Designing a minibinder against Pseudomonas leucine-responsive regulatory protein

The target is the leucine-responsive regulatory protein of Pseudomonas. Its site combines an exposed strand, available for backbone pairing, with a neighbouring helix bearing both hydrophobic and charged side chains.

Target sequence: MSETPCWRRLKRLEENGFISRYEAVLNKEALGYGIKAFVQLSVDAHTVEATRELEEKIKSHSGVFSFHNVTGDCDFIIQLICKNIDDYSFFIDKTLRDIPSIRKIKTFISLREITQNNHLNI

Starting binder, 86 residues: GNPAAGLIFDFSEGDLKNEADVERAVAAFRRQVARLDPSLEEIEMLLAILERRLRSVSDPHVRRFMELQIEVLRAAYARRRRREAQ

Backbone model:
């Protein structure tokens, strides 16, 4: 089988707009200790600028898979995916700790992922 | 309410103000571990995280909480290991 036509077909799909992006599903076990966590934040930000700075610093961190402002007992929920324990500890102890408006952090470690849907079902 | 589907694993500095707060947190953690019945591998992961975190946490009540979590998890590990060996 020829390998050359495959890359040319992919490139044409990208140029025509049928493929807008690529996503990979990572094997956490092959990458070592994969840690998925849900981090709840309560913040004491008094200005729009302070809130924006907090959001920019958190959303720029590579381990942040999702980041939401929510209703309820906390202000934000982060879905965090870390390669290993050191990455997790750095996020909690350094990245979040360096944000002065954060008043409270609660973390939940994912033990078993029962279902994962990366796309909406219609 | 009771949305406690997940296990509260970590607290920030100052969240546990006295020994009574620590005892309440540990009692809740113990009940959650019993309910979740984590596998040996899952317990090993949680222990590794706690041992790493203890190297960087200085708040004495949070440290005490984490030490008690380790005791709870080690007991759960031993019980699960005995159950699986039978």
């Amino acid at each position: 089988m020829s390998e050359t036509p495959c890359w040319r077909r992919l490139k044409r799909l990208e140029e025509n707009g049928f493929i807008s992006r690529y996503e990979a599903v990572l094997n956490k076990e092959a990458l070592g200790y994969g840690i998925k966590a849900f981090v709840q934040l309560s913040v004491d930000a008094h200005t729009v600028e302070a809130t924006r700075e907090l959001e920019e610093k958190i959303k720029s961190h590579s381990g942040v898979f999702s980041f939401h402002n929510v209703t309820g007992d906390c202000d934000f929920i982060i879905q965090l995916i870390c390669k290993n324990i050191d990455d997790y500890s750095f996020f909690i102890d350094k990245t979040l700790r360096d944000i002065p408006s954060i008043r409270k952090i609660k973390t939940f470690i994912s033990l078993r992922e029962i279902t994962q849907n990366n796309h909406l079902n219609i | 309410g009771n949305p406690a589907a997940g296990l509260i694993f970590d607290f920030s500095e100052g969240d546990l103000k006295n020994e009574a707060d620590v005892e309440r947190a540990v009692a809740a953690f113990r009940r959650q571990v019993a309910r979740l019945d984590p596998s040996l591998e899952e317990i090993e992961m949680l222990l590794a995280i706690l041992e790493r975190r203890l190297r960087s946490v200085s708040d004495p009540h949070v440290r005490r909480f984490m030490e008690l979590q380790i005791e709870v998890l080690r007991a759960a590990y031993a019980r699960r290991r005995r159950r699986e060996a039978q």

Initially, the binder's strand pairs with target Thr107, while its second helix covers target Ile85, Tyr88 and Ile109 and forms salt bridges with target Asp86 and Asp93. All structures and outcomes here are computed predictions, plausible but untested by experiment. Mutations always refer to the binder.

Round 1 combines Phe9His in the strand with Arg53His in the second helix and is predicted to impair binding. Phe9 lay against target Ile109, and Arg53 paired with target Asp93. Histidine is more polar than the first and mostly lacks the charge of the second, which may matter, but the variant cannot be placed reliably.

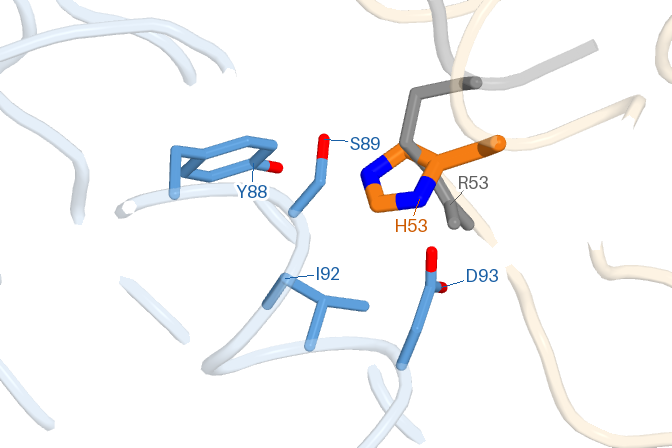
Arg53His near target Tyr88, Ser89, Ile92 and Asp93, with the old side chain gray, the new one orange and target residues blue. Here and below, any dashes link polar atoms that lie close in one sampled model; the description keeps to bonds found in a majority of the models.

In round 2, Glu42Leu and Ile49Leu, both in the second helix, underperform badly in silico. Glu42 touched target Leu111, and Ile49 sat among target Ile35, Ile85, Tyr88 and Ile109. Leucine branches differently from isoleucine and might fit this patch less well, though no dependable pose shows it.

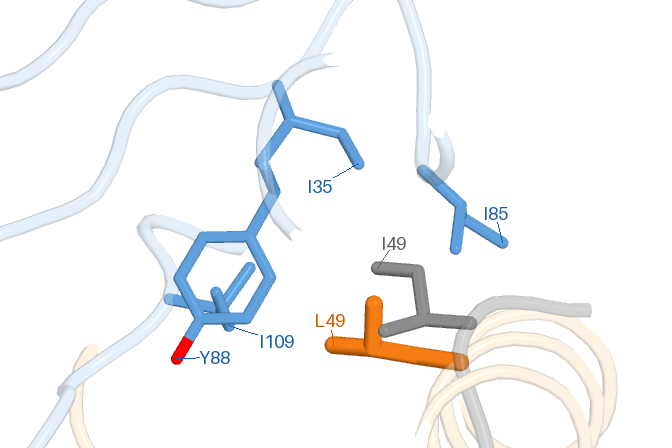
Ile49Leu among target Ile35, Ile85, Tyr88 and Ile109.

Round 3 tries Phe9Glu with Arg53Ala, which is predicted to impair binding. The new contacts are uncertain, but placing a charge beside target Ile109 and removing the salt bridge to target Asp93 are both plausible costs. The starting design remains the running best.

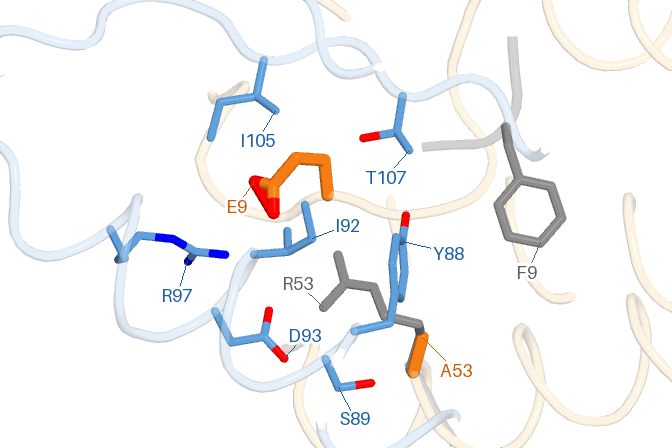
Phe9Glu and Arg53Ala laid onto the earlier pose, near target Ile92, Asp93 and Thr107.

Round 4 brings Ala5Pro in the opening loop and Ala25Tyr in the first helix, and the pair outperforms the start in silico. Neither alanine had a steady target contact. Pro5 has none either, and Tyr25 only grazes target Lys106, but binder Asp10 and Phe11 gain contacts with target Thr107 and Lys106, respectively. The benefit may therefore be indirect, through a better-seated strand. Both mutations carry forward.

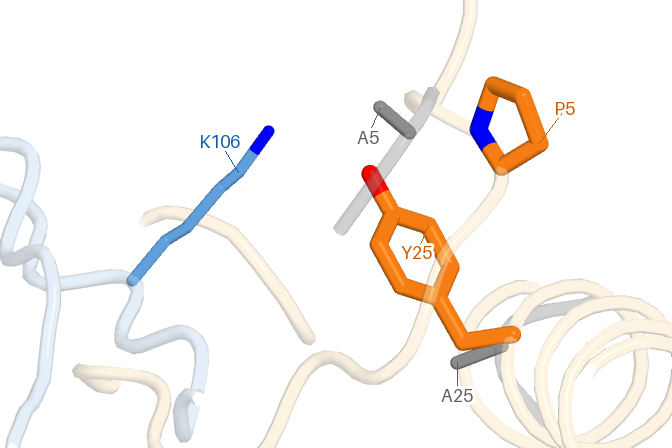
Ala5Pro and Ala25Tyr with target Lys106, the old binder laid onto the new pose.

Round 5, with Phe9Leu and Ser12Gly in the strand, underperforms the running best in silico. Leu9 loses phenylalanine's hold on target Thr107 and Ile109, and Gly12 loses serine's hydrogen bond to the target Ile105 backbone. Binder Asp10 also gives up contacts with target Thr107, suggesting a looser strand, perhaps because glycine is so flexible.

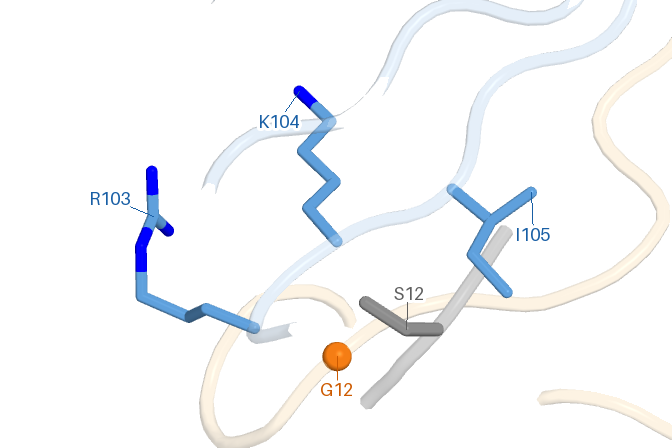
Ser12Gly beside target Arg103, Lys104 and Ile105.

Round 6 pairs Phe9Leu with Asp10Val and is predicted to improve binding. Leu9 now rests on target Lys106 and Phe108. Val10 keeps the backbone pairing with target Thr107, trading aspartate's other hydrogen bonds for contact with target Ile109; valine suits both strands and hydrophobic neighbours. Some other strand contacts disappear, while binder Gly6 pairs with the backbone of target Leu111 and Arg112. The value of Leu9 seems to depend on its context. Both mutations are kept.

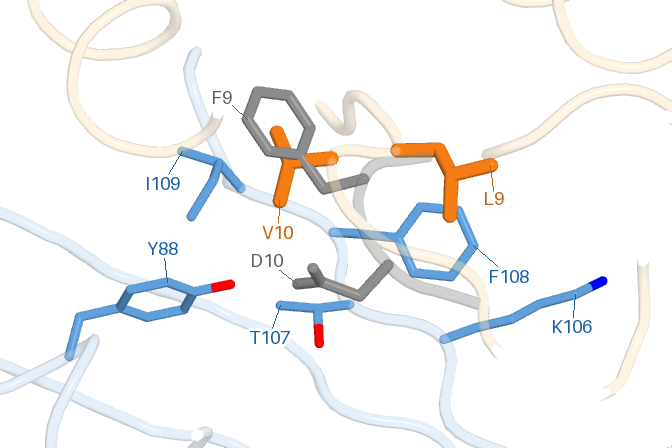
Asp10Val and Phe9Leu near target Lys106, Thr107, Phe108 and Ile109, the old binder laid onto the new pose.

In round 7, Pro3Leu and Leu46Trp are predicted to impair binding severely. Pro3, in the opening loop, touched target Phe108, and Leu46, in the second helix, touched target Ile109. Tryptophan may be too bulky here, but the variant has no trustworthy placement, and the loop mutation could also contribute.

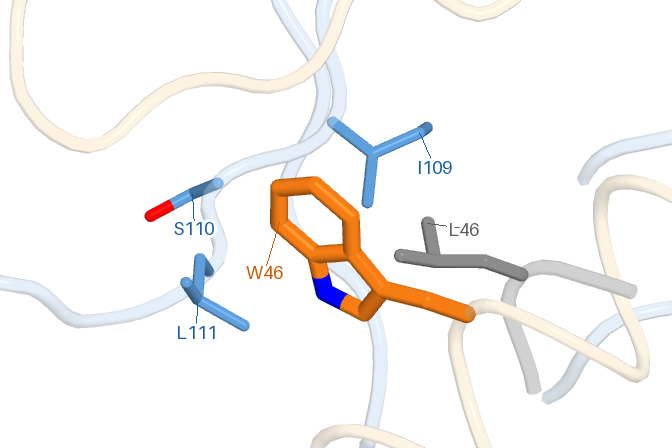
Leu46Trp beside target Ile109, Ser110 and Leu111.

Round 8 introduces Phe11Tyr and Arg55Gln, leaving predicted binding about the same. Tyr11 preserves the strand's contacts with target Ile105 and Thr107 and also reaches target Ile92, so either ring appears acceptable. Helix position 55 has no lasting target contact before or after. Neither mutation is kept.

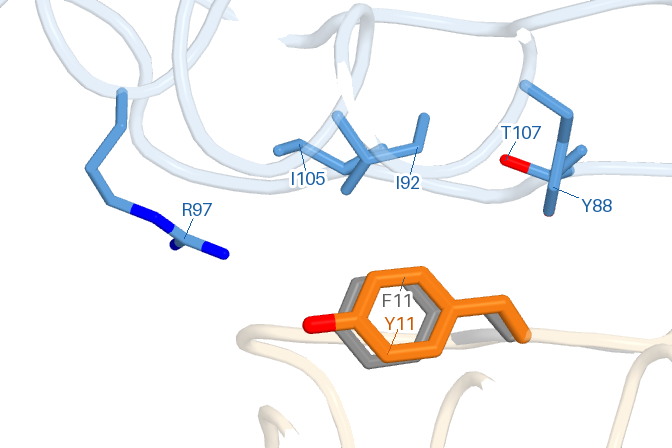
Phe11Tyr near target Tyr88, Ile92, Ile105 and Thr107.

With Glu42Thr and Ile49Leu, round 9 greatly underperforms in silico. Threonine cannot reproduce the salt bridge that Glu42 now makes to target Arg112, and leucine again reshapes the side chain facing target Ile85, Tyr88 and Ile109. The complex is too uncertain to reveal new contacts.

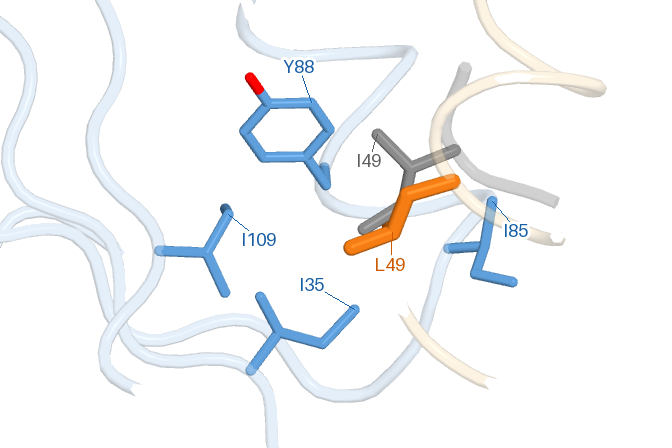
Ile49Leu facing target Ile35, Ile85, Tyr88 and Ile109.

Round 10 makes Leu7Ala and Ser56Ala, and it outperforms the running best in silico. In the strand, Leu7 touched target Phe38, Phe108 and Ser110, whereas Ala7 keeps only the first. However, binder Gly1, Asn2 and Pro3 gain contacts with target Gln40, Phe108 and Phe38, respectively, so the smaller residue may let the opening loop settle. Helix position 56 only brushes target Asp93 either way. Both mutations carry forward.

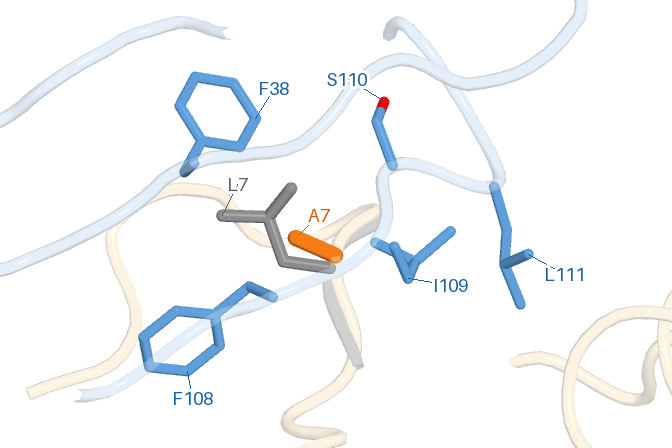
Leu7Ala near target Phe38, Phe108 and Ser110.

In round 11, Ala4Tyr and Glu41Arg make little difference in silico. Tyr4 retains alanine's contact with target Phe38, adds target Phe108 and hydrogen-bonds to target Gln40. Binder Gly1, Pro3 and Leu36 lose contacts, possibly cancelling that gain. Helix position 41 stays unengaged, and the running best stands.

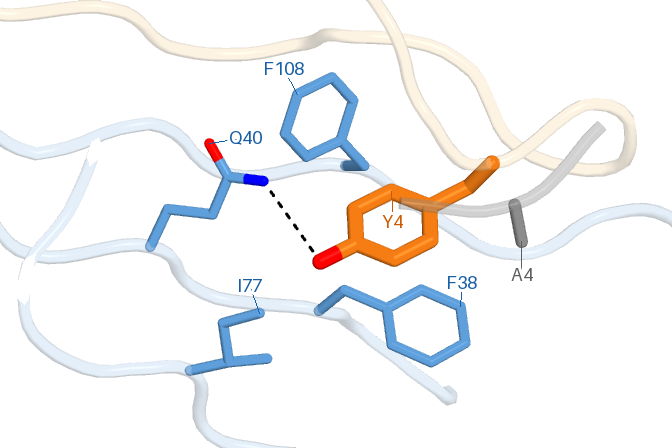
Ala4Tyr near target Phe38, Gln40 and Phe108.

Round 12 combines Ile49Leu with Arg53Tyr and is predicted to impair binding sharply. Leu49 touches the same target residues as isoleucine, so its contacts explain little. Tyr53 spreads along the target helix but loses the salt bridge to target Asp93. Every variant with Ile49Leu has fared much worse, making it suspect, although it never appears alone.

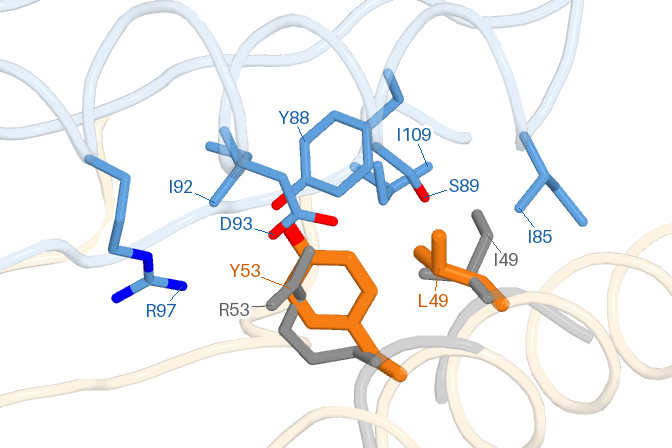
Arg53Tyr and Ile49Leu near target Ile85, Tyr88, Ile92 and Asp93.

Round 13, Glu42Gln with Met66Ala, performs on a par with the running best in silico. Gln42 stays against target Leu111 and hydrogen-bonds to its backbone, perhaps offsetting the lost salt bridge to target Arg112. Position 66, in the third helix, has no steady target contact in either form. Neither is adopted.

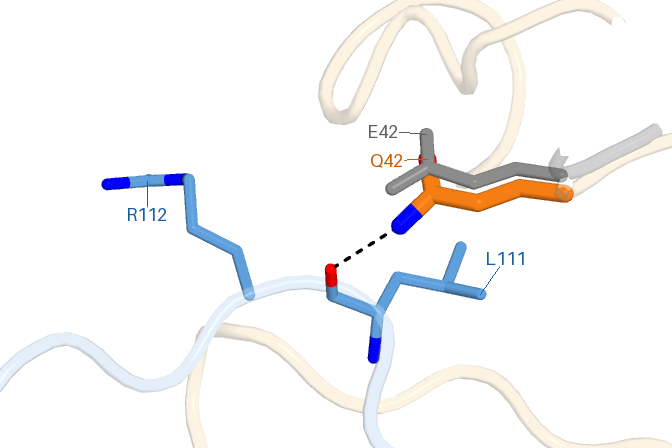
Glu42Gln beside target Leu111 and Arg112.

Round 14 couples Phe11Gly with Glu42Gln and underperforms in silico. Gly11 keeps the backbone pairing but loses the ring's packing against target Ile92, Ile105 and Thr107. Gln42 behaves as in round 13, where it was tolerated, so the missing ring is the likelier cause.

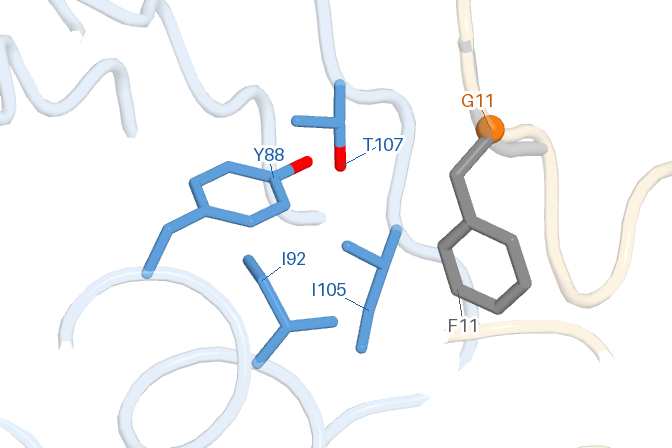
Phe11Gly near target Tyr88, Ile92, Ile105 and Thr107.

In round 15, Pro38Ser in a loop and Met45Gln in the second helix are predicted to impair binding greatly. Pro38 only skimmed target Leu111 and Arg112, and Met45 the hydrophobic patch around target Ile35. Such light contacts do not explain the drop, and the variant's position is unresolved. A disturbed binder fold is one possibility.

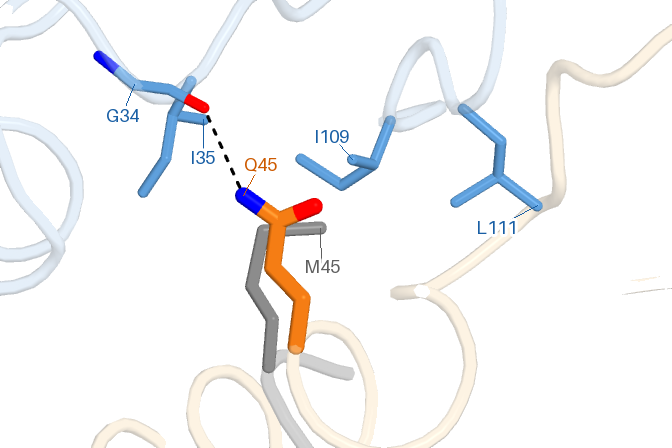
Met45Gln near target Gly34, Ile35, Ile109 and Leu111.

Round 16 applies Ala7Leu and Leu9Phe, and it underperforms by a wide margin in silico. Phe9 touches target Lys106 and Phe108, as leucine did, and Leu7 adds target Ser110. The loop contacts gained in round 10 vanish, consistent with crowding at position 7, though phenylalanine may share the blame.

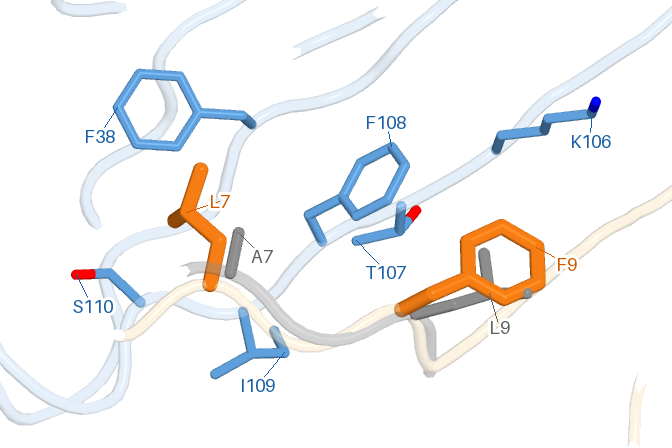
Ala7Leu and Leu9Phe near target Phe38, Lys106, Phe108 and Ser110, the old binder laid onto the new pose.

The overall best is the round 10 design, which far outperforms the start in silico and has a confidently modelled interface. It carries Ala5Pro, Leu7Ala, Phe9Leu, Asp10Val, Ala25Tyr and Ser56Ala.

Final sequence: GNPAPGAILVFSEGDLKNEADVERYVAAFRRQVARLDPSLEEIEMLLAILERRLRAVSDPHVRRFMELQIEVLRAAYARRRRREAQ

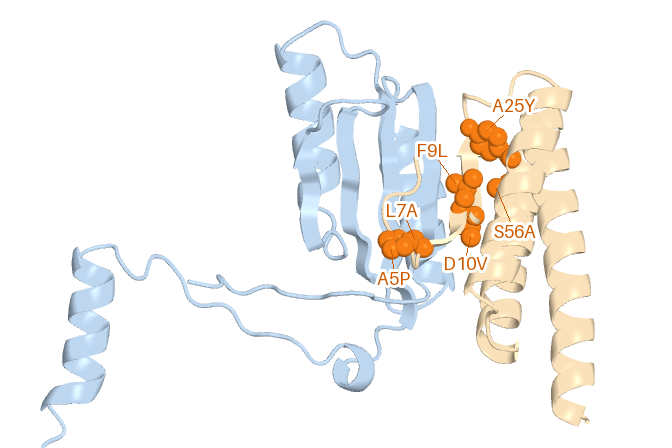
The final complex, with the target pale blue, the binder pale orange and side chains that differ from the start as orange spheres.

The predictions favor a binder strand paired along target Ile105 to Ile109, with a small residue at binder position 7, aliphatic side chains at 9 and 10, and an aromatic ring at 11. The opening loop covers target Phe38 and Phe108, and binder Tyr25 meets target Lys106. On the binder's second helix, they favor Leu46 and Ile49 on the hydrophobic patch, Arg52 and Arg53 opposite target Asp86 and Asp93, and glutamate or glutamine at 42. They argue against glycine at 11 or 12, leucine at 49, great bulk at 46, losing Arg53, and replacing Pro38 and Met45 with polar residues, though each of these warnings rests on mutations made in pairs.